The target is aldoketomutase from Alphaproteobacteria.

Target sequence: MTGTDIKLLHAMLRVSDMERSLDFYTRLLGMRVIQQREHKKNQFTQAYVGYGTAEDPLDSPAMVIELVANWTQEVPYSQGSAFGHIAIGVPSGIGALCERLAAEGVPVPRPPKPQKHGDNIVAFIEDPDGYRIELVQRAAA

Starting nanobody, numbered sequentially rather than by an antibody scheme: QLQLVESGGGLVQAGGSMRLSCAASRNSGIVTIGWHRQAPGKQRELVAKIFSGLTAYADSVKGRFTISRDNTKNTVYLQMNSLKVEDTAVYYCAALLRFGRDLYWGQGTQVTVSS

Modelled complex:
């Protein structure tokens, strides 16, 4: 891809508890922990989660999520009015995925439904901190 | 619904010690639990918490306060040593569950440190 080698690396989310967020993104959503570090001097935990097999988040061909848990920051974090969502593609089985997530206690503010003006099936779930996650199953090509 | 009940507050002289207790109505589902305090005319602030096998303390209490947890009794303790007048506040137990933005709060217990 000539002239377009620039890529998105990650988006960062501040989370109230790293362990509960890692459980959500890995066990429930099938991501893996690419790297995780505790920064004792500045009192925070940092982790990168994503799909694929890269060992360094900088090498991931797909965008990843950086999670940061500040040990002493008062919670909850404010999302303000500007945060929308992060979208994750689901190749197939979005209905079964959402049923499994709901059974685990994951909020599902929008169950999987077709978009009004398209063929894609879209759902919204919330992570443990209330960040909206859009799940998108594309129509078969 | 999670309920948190604090106890152990009261009057103590500066330099003294006191232990607060927080009893939780259930054990499961709590991922973070700790203590906050609010002095008169001030904002509520974190004092200490237990999370993911770690502890964290506000700078103002490091070395003097110790948080600990007894899972068999669903109870969290705050051992407060070398108390100062500025430690006077209402102390609240607070917990974070597996899902949810907001902390669950107890009703608080008054700690008064006299000179």
């Amino acid at each position: 891809m000539t002239g377009t080698d620039i890529k998105l690396l990650h988006a960062m989310l501040r989370v109230s508890d790293m362990e509960r967020s890692l459980d959500f993104y890995t066990r429930l959503l099938g991501m893996r922990v690419i790297q995780q570090r505790e920064h004792k001097k500045n009192q925070f935990t940092q982790a990168y989660v994503g799909y694929g097999t890269a060992e360094d988040p900088l090498d991931s061909p797909a965008m990843v999520i950086e999670l940061v848990a500040n040990w002493t920051q008062e919670v909850p974090y404010s999302q303000g009015s500007a945060f929308g969502h992060i979208a994750i593609g689901v190749p197939s089985g979005i209905g079964a995925l959402c049923e499994r997530l709901a059974a685990e206690g994951v909020p599902v503010p929008r169950p999987p439904k077709p978009q009004k003006h398209g063929d894609n099936i879209v759902a919204f779930i919330e992570d443990p901190d209330g960040y909206r996650i859009e799940l998108v199953q594309r129509a078969a090509a | 619904q999670l309920q948190l009940v604090e106890s152990g507050g009261g009057l103590v002289q500066a330099g003294g010690s006191m232990r607060l207790s927080c009893a939780a109505s259930r054990n499961s589902g709590i991922v973070t639990i700790g203590w906050h305090r609010q002095a008169p005319g001030k904002q509520r602030e974190l004092v200490a918490k237990i999370f993911s096998g770690l502890t964290a303390y506000a700078d103002s209490v490091k070395g003097r306060f110790t948080i600990s947890r007894d899972n068999t009794k669903n109870t969290v303790y705050l051992q407060m040593n070398s108390l100062k007048v500025e430690d006077t506040a209402v102390y609240y137990c607070a917990a974070l569950l597996r899902f949810g933005r907001d902390l669950y709060w107890g009703q608080g217990t008054q700690v008064t440190v006299s000179s």

All structures and effects on binding described here are computed predictions, not laboratory measurements.

Q: Binder Arg101, in CDR3, hydrogen-bonds to the backbone of target Tyr77 and rests against Gly130. Does R101W leave binding intact?

A: No, it impairs predicted binding, and the starting design stays. No reliable pose emerges, perhaps because a rigid indole cannot reproduce arginine's flexible reach to the target backbone.

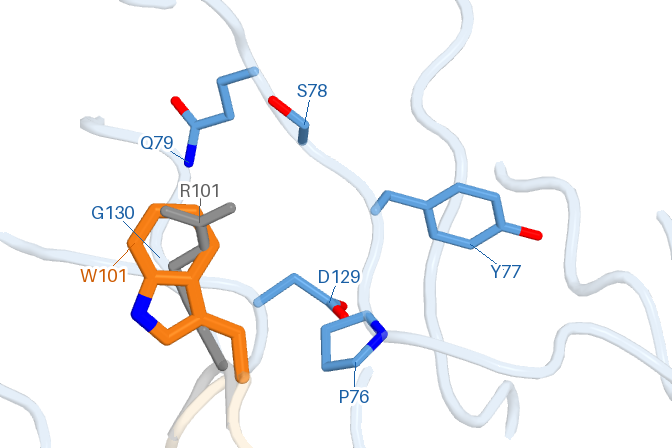
R101W near target Pro76, Tyr77, Asp129 and Gly130, with the old side chain gray, the new one orange and target residues blue. In every panel, a dashed line is a polar contact in that particular model; the text counts only contacts that most of the models share.

Q: Binder Leu103, in CDR3, lies against target Val75. Does L103P help or hurt?

A: It helps greatly in the prediction and is carried forward. Pro103 touches target Val75 and Pro76, while binder His36 gains contact with target Glu74, and binder Arg101 with target Pro76. Proline may stiffen CDR3 in a shape that suits this target loop.

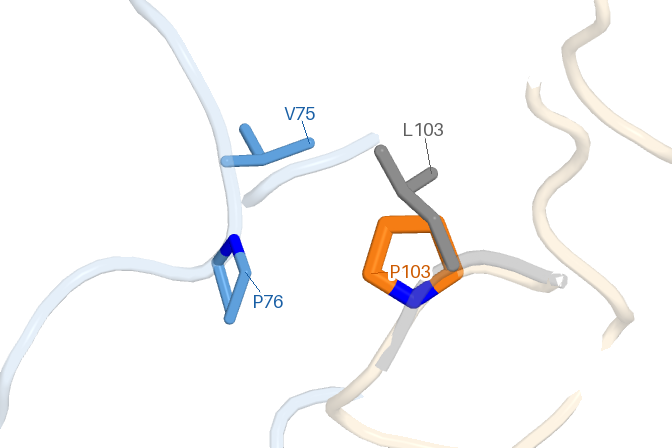
L103P beside target Val75 and Pro76.

Q: Binder Phe51, in CDR2, leans on target Trp71. Is the F51V variant a weaker or stronger partner for the target?

A: Weaker than the best design so far, by prediction, so Phe51 stays. Valine still reaches Trp71, but probably covers less of the broad indole than an aromatic ring does.

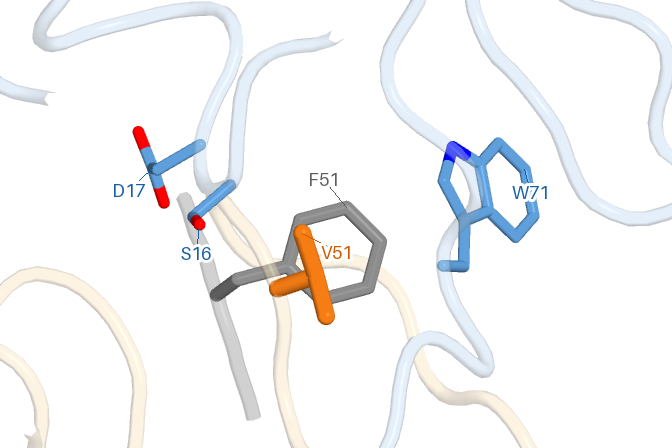
F51V with target Ser16, Asp17 and Trp71.

Q: Binder Thr32, in CDR1, hydrogen-bonds to target Asp17, and binder Leu96, in CDR3, touches target Ser16. Does T32H+L96E leave binding intact?

A: No, modelled binding suffers badly, and both edits are dropped. The nanobody has no convincing placement. Glutamate may be repelled by target Asp17, and histidine may crowd the site, but their effects cannot be separated.

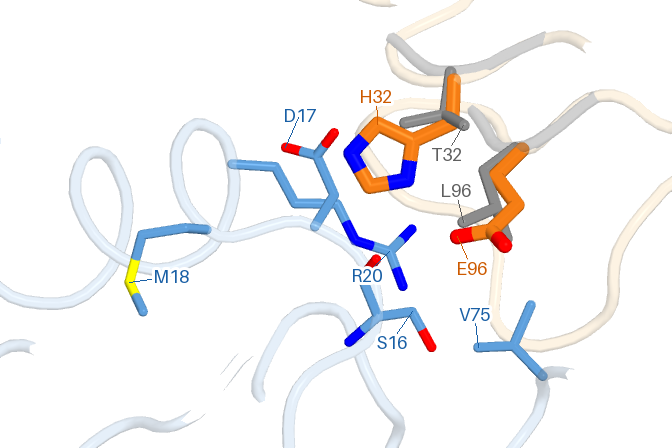
T32H+L96E laid onto the earlier design's pose, near target Ser16, Asp17 and Arg20.

Q: Binder Gly100, in CDR3, makes backbone hydrogen bonds with target Arg20 and Pro128. Does G100A help or hurt?

A: Neither, in the prediction, so glycine stays. Alanine keeps the bond to Arg20 but loses the one to Pro128. Binder Ser52, Arg98 and Phe99 also give up contacts with target Glu19, the Glu104 backbone and Phe24, respectively. The contacts do not explain why these losses cost so little.

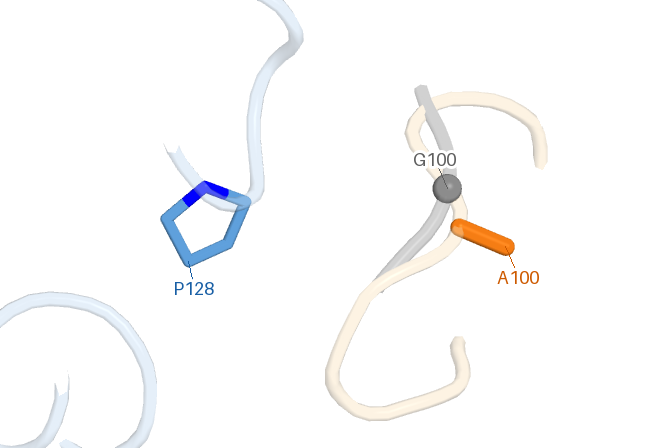
G100A beside target Pro128.

Q: Binder Ala56, in CDR2, touches target Trp71. Binder Arg98, in CDR3, forms salt bridges with target Asp23 and Glu104, bonds to the Glu104 backbone and sits near the like-charged Arg27. Is the A56L+R98I variant a weaker or stronger partner?

A: Far weaker, as computed, and it is set aside. No dependable complex forms. Isoleucine cannot make salt bridges, and leucine may be too bulky beside Trp71, so either edit could be responsible.

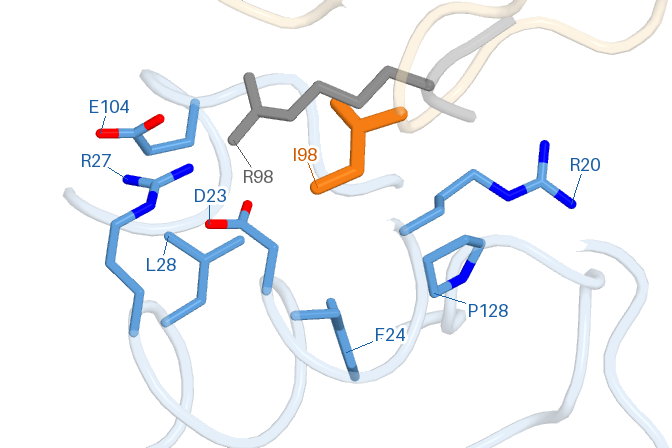
R98I among target Arg20, Asp23, Arg27 and Glu104.

Q: Binder Val31, in CDR1, contacts target Asp17. Binder Lys49, in CDR2, lies along target Trp71 and hydrogen-bonds to its backbone. Does V31T+K49E leave binding intact?

A: No, predicted binding falls sharply, and neither edit is kept. The pose becomes uncertain. Glutamate cannot donate lysine's hydrogen bond and brings negative charge to a rather acidic surface, a plausible cause, though the more polar threonine may contribute.

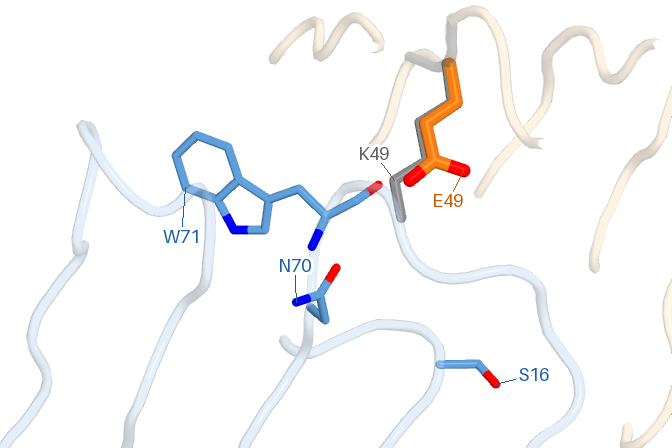
K49E overlaid on the earlier design's pose, with target Ser16, Asn70 and Trp71.

Q: Binder Phe51 meets target Trp71, and binder Leu96 meets target Ser16. Does F51Y+L96N help or hurt?

A: It hurts modelled binding severely, and the pair is discarded. There is no trustworthy pose to inspect. Both edits add polarity to hydrophobic side chains, and burying polar groups without partners may be costly, but neither can be singled out.

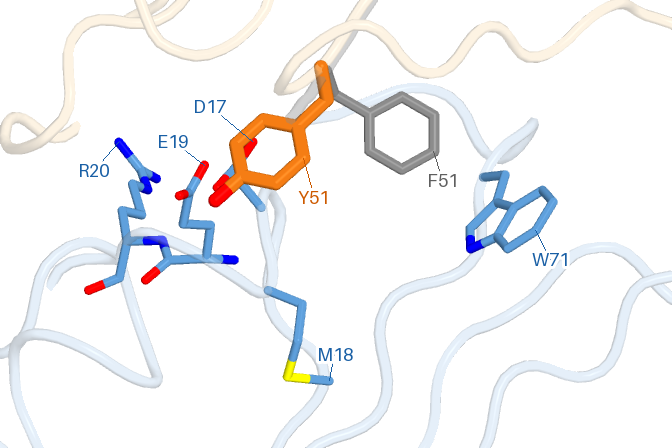
F51Y laid onto the earlier design's pose, near target Asp17, Glu19 and Trp71.

Q: In CDR3, binder Phe99 nestles among target Phe24, Gly105, Val106, Pro107, Asp127 and Pro128. Binder Arg101 touches target Pro76 and Asp129 and bonds to the Tyr77 backbone. Is the F99Y+R101P variant a weaker or stronger partner?

A: Much weaker, the prediction suggests, so both original residues stay. The binder finds no clear position. Tyrosine's hydroxyl may fit poorly in a largely nonpolar pocket, while proline removes arginine's hydrogen bonding and could distort the loop.

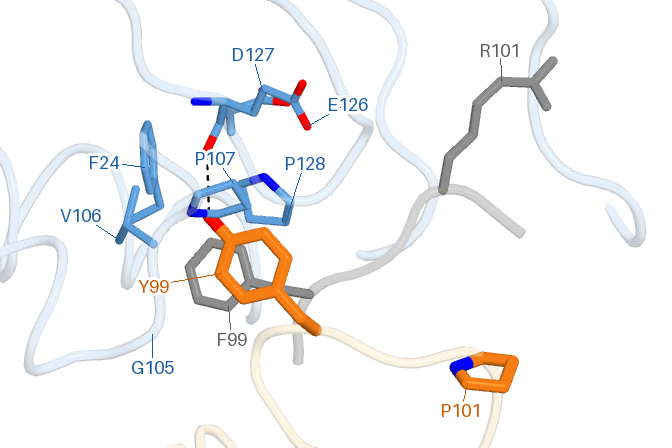
F99Y+R101P with target Phe24, Val106, Pro107 and Pro128.

Q: Binder Thr32 hydrogen-bonds to target Asp17, while binder Asp102, in CDR3, only grazes target Pro76. Does T32S+D102E leave binding intact?

A: Yes, and it improves predicted binding, so both edits join L103P. Glu102 now rests on Pro76, while Ser32 hardly reaches Asp17. Binder Ser52, Phe99 and Pro103 lose their packing against target Glu19, Pro107 and Pro76, respectively. Glutamate's extra length may help, but these mixed changes do not clearly explain the gain or assign it to one edit.

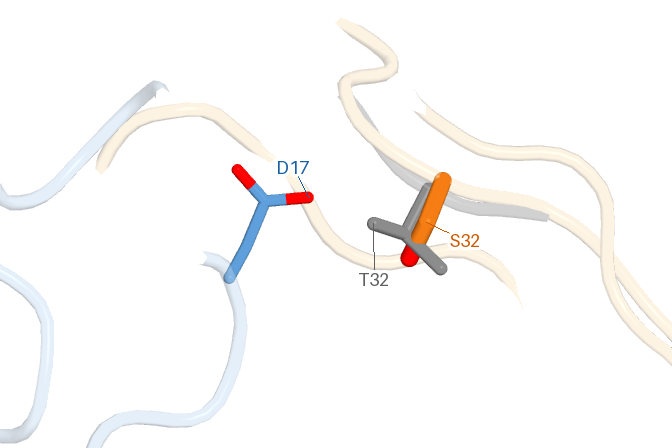
T32S beside target Asp17.

Q: Binder Gly100 still bonds through its backbone to target Arg20 and Pro128. Does G100P help or hurt?

A: It helps, as modelled, and becomes part of the best design so far. Proline keeps the Arg20 bond and loses the one to Pro128. Binder Arg98 now presses against target Arg20 and Asp23 but gives up its Glu104 salt bridge. Binder Phe99 regains target Pro107, and binder Glu102 leaves target Pro76. Since alanine brought no gain, the benefit may come from proline's ring holding the loop in a suitable shape.

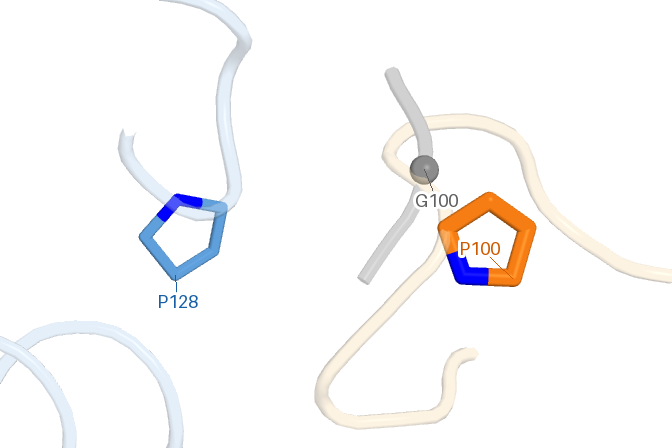
G100P beside target Pro128.

Q: Binder Leu54, in CDR2, sits against target Trp71. Is the L54F variant a weaker or stronger partner?

A: Apparently neither, by prediction, and leucine stays. Phenylalanine keeps the Trp71 contact and also reaches target Glu38 and Lys40. These flexible, charged residues may offer a ring little useful packing.

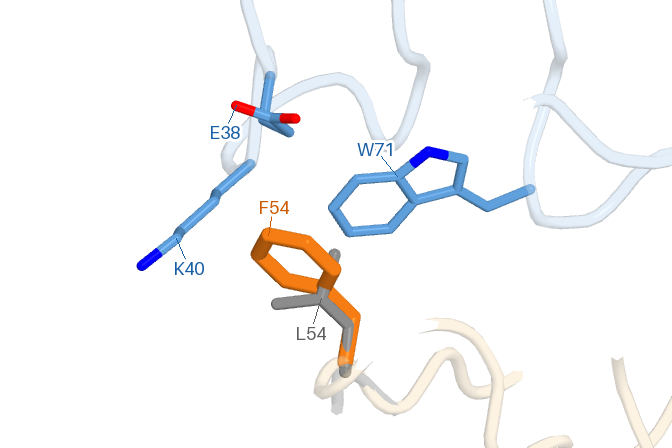
L54F with target Glu38, Lys40 and Trp71.

Q: Binder Arg101 now touches target Pro76 and Asp129, hydrogen-bonds to the backbones of Tyr77 and Asp129, and bonds through its own backbone to target Arg20. Does R101M leave binding intact?

A: No, it greatly impairs computed binding, so arginine stays. No credible pose remains. Methionine is long and flexible but lacks arginine's charge and hydrogen-bond donors. Together with the tryptophan result, this suggests that hydrophobic bulk cannot replace the guanidinium group.

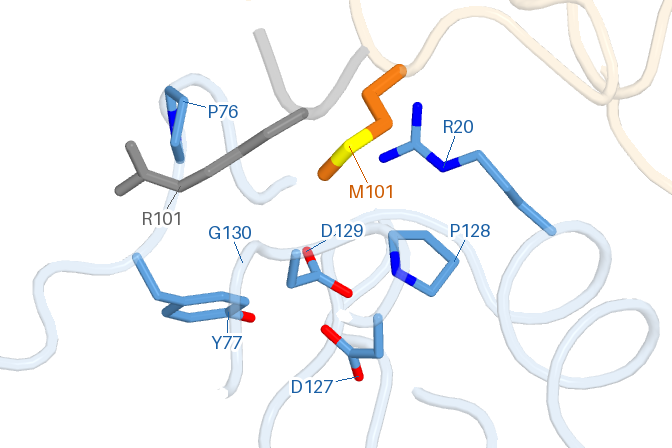
R101M among target Arg20, Pro76, Tyr77 and Asp129.

Q: Binder Tyr57, in CDR2, hydrogen-bonds through its backbone to target Gln43. Does Y57I help or hurt?

A: Neither, as predicted, and tyrosine is retained. Isoleucine makes the same bond, probably because a main-chain contact depends little on the side chain.

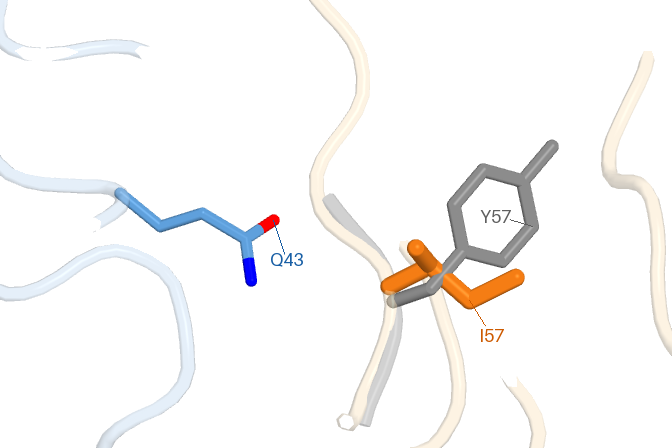
Y57I beside target Gln43.

Q: Binder Pro100 holds a backbone hydrogen bond to target Arg20. Is the P100E variant a weaker or stronger partner?

A: Far weaker, according to the prediction, so proline stays. The binder cannot be placed reliably. Lost rigidity alone seems insufficient, since glycine and alanine both allow a pose. Glutamate's size, or its charge near target Asp127 and Asp129, may be the additional problem.

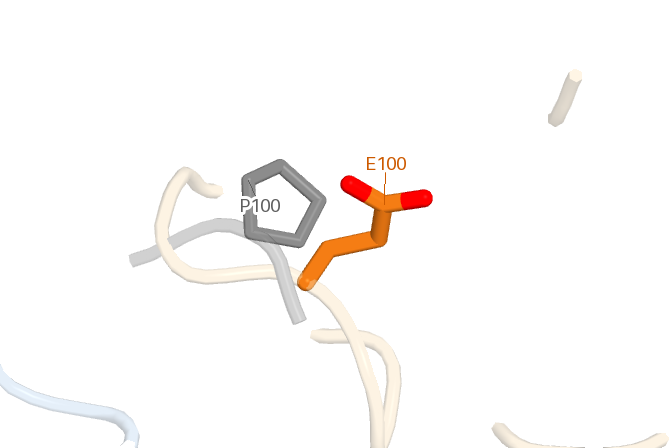
P100E laid onto the earlier design's pose, with no target residue close enough to be drawn.

Q: Which design ranks highest overall?

A: The one carrying T32S+G100P+D102E+L103P, which has a confidently modelled interface and is predicted to bind far better than the start.

Its sequence is: QLQLVESGGGLVQAGGSMRLSCAASRNSGIVSIGWHRQAPGKQRELVAKIFSGLTAYADSVKGRFTISRDNTKNTVYLQMNSLKVEDTAVYYCAALLRFPREPYWGQGTQVTVSS

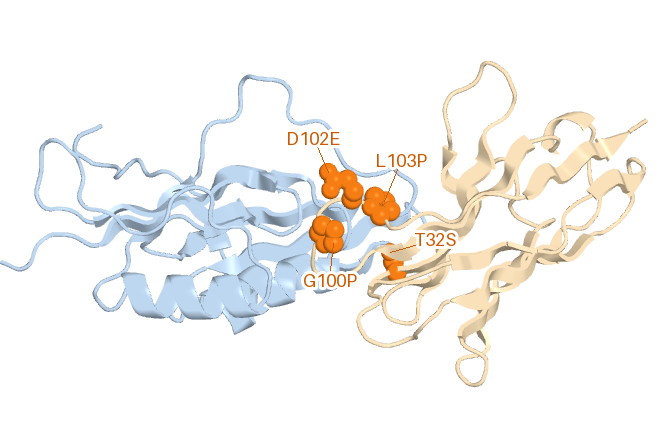
The whole final complex, with the target pale blue, the binder pale orange and the side chains that differ from the start as orange spheres.

Q: What does this target want from a binder?

A: The predictions favor a CDR3 that sets Phe99 in the pocket around target Phe24, Val106 and Pro128, pairs Arg98 with target Asp23, and offers backbone hydrogen bonds to target Arg20. Binder position 101 is best left as arginine, which bonds to the backbones of target Tyr77 and Asp129. Prolines at binder positions 100 and 103 each improve predicted binding, probably through loop shape, since Pro103 makes no notable contact in the final complex.

A second patch surrounds target Trp71 with binder Lys49, Phe51, Leu54 and Ala56, and here phenylalanine at 51 is favored over the smaller valine. In the binder framework, Leu46 lies against target Thr72, while His36 and Arg44 make polar contacts with target Glu74. Binder Val31 and Leu96 add nonpolar packing around target Ser16, Asp17 and Arg20.

The predictions disfavor hydrophobic replacements for binder Arg101 and glutamate at position 100. Paired edits also argue, less conclusively, against glutamate at 49, polar residues at 96, tyrosine at 51 or 99, and losing Arg98. A larger ring at binder position 54 or isoleucine at 57 is tolerated but brings no expected gain.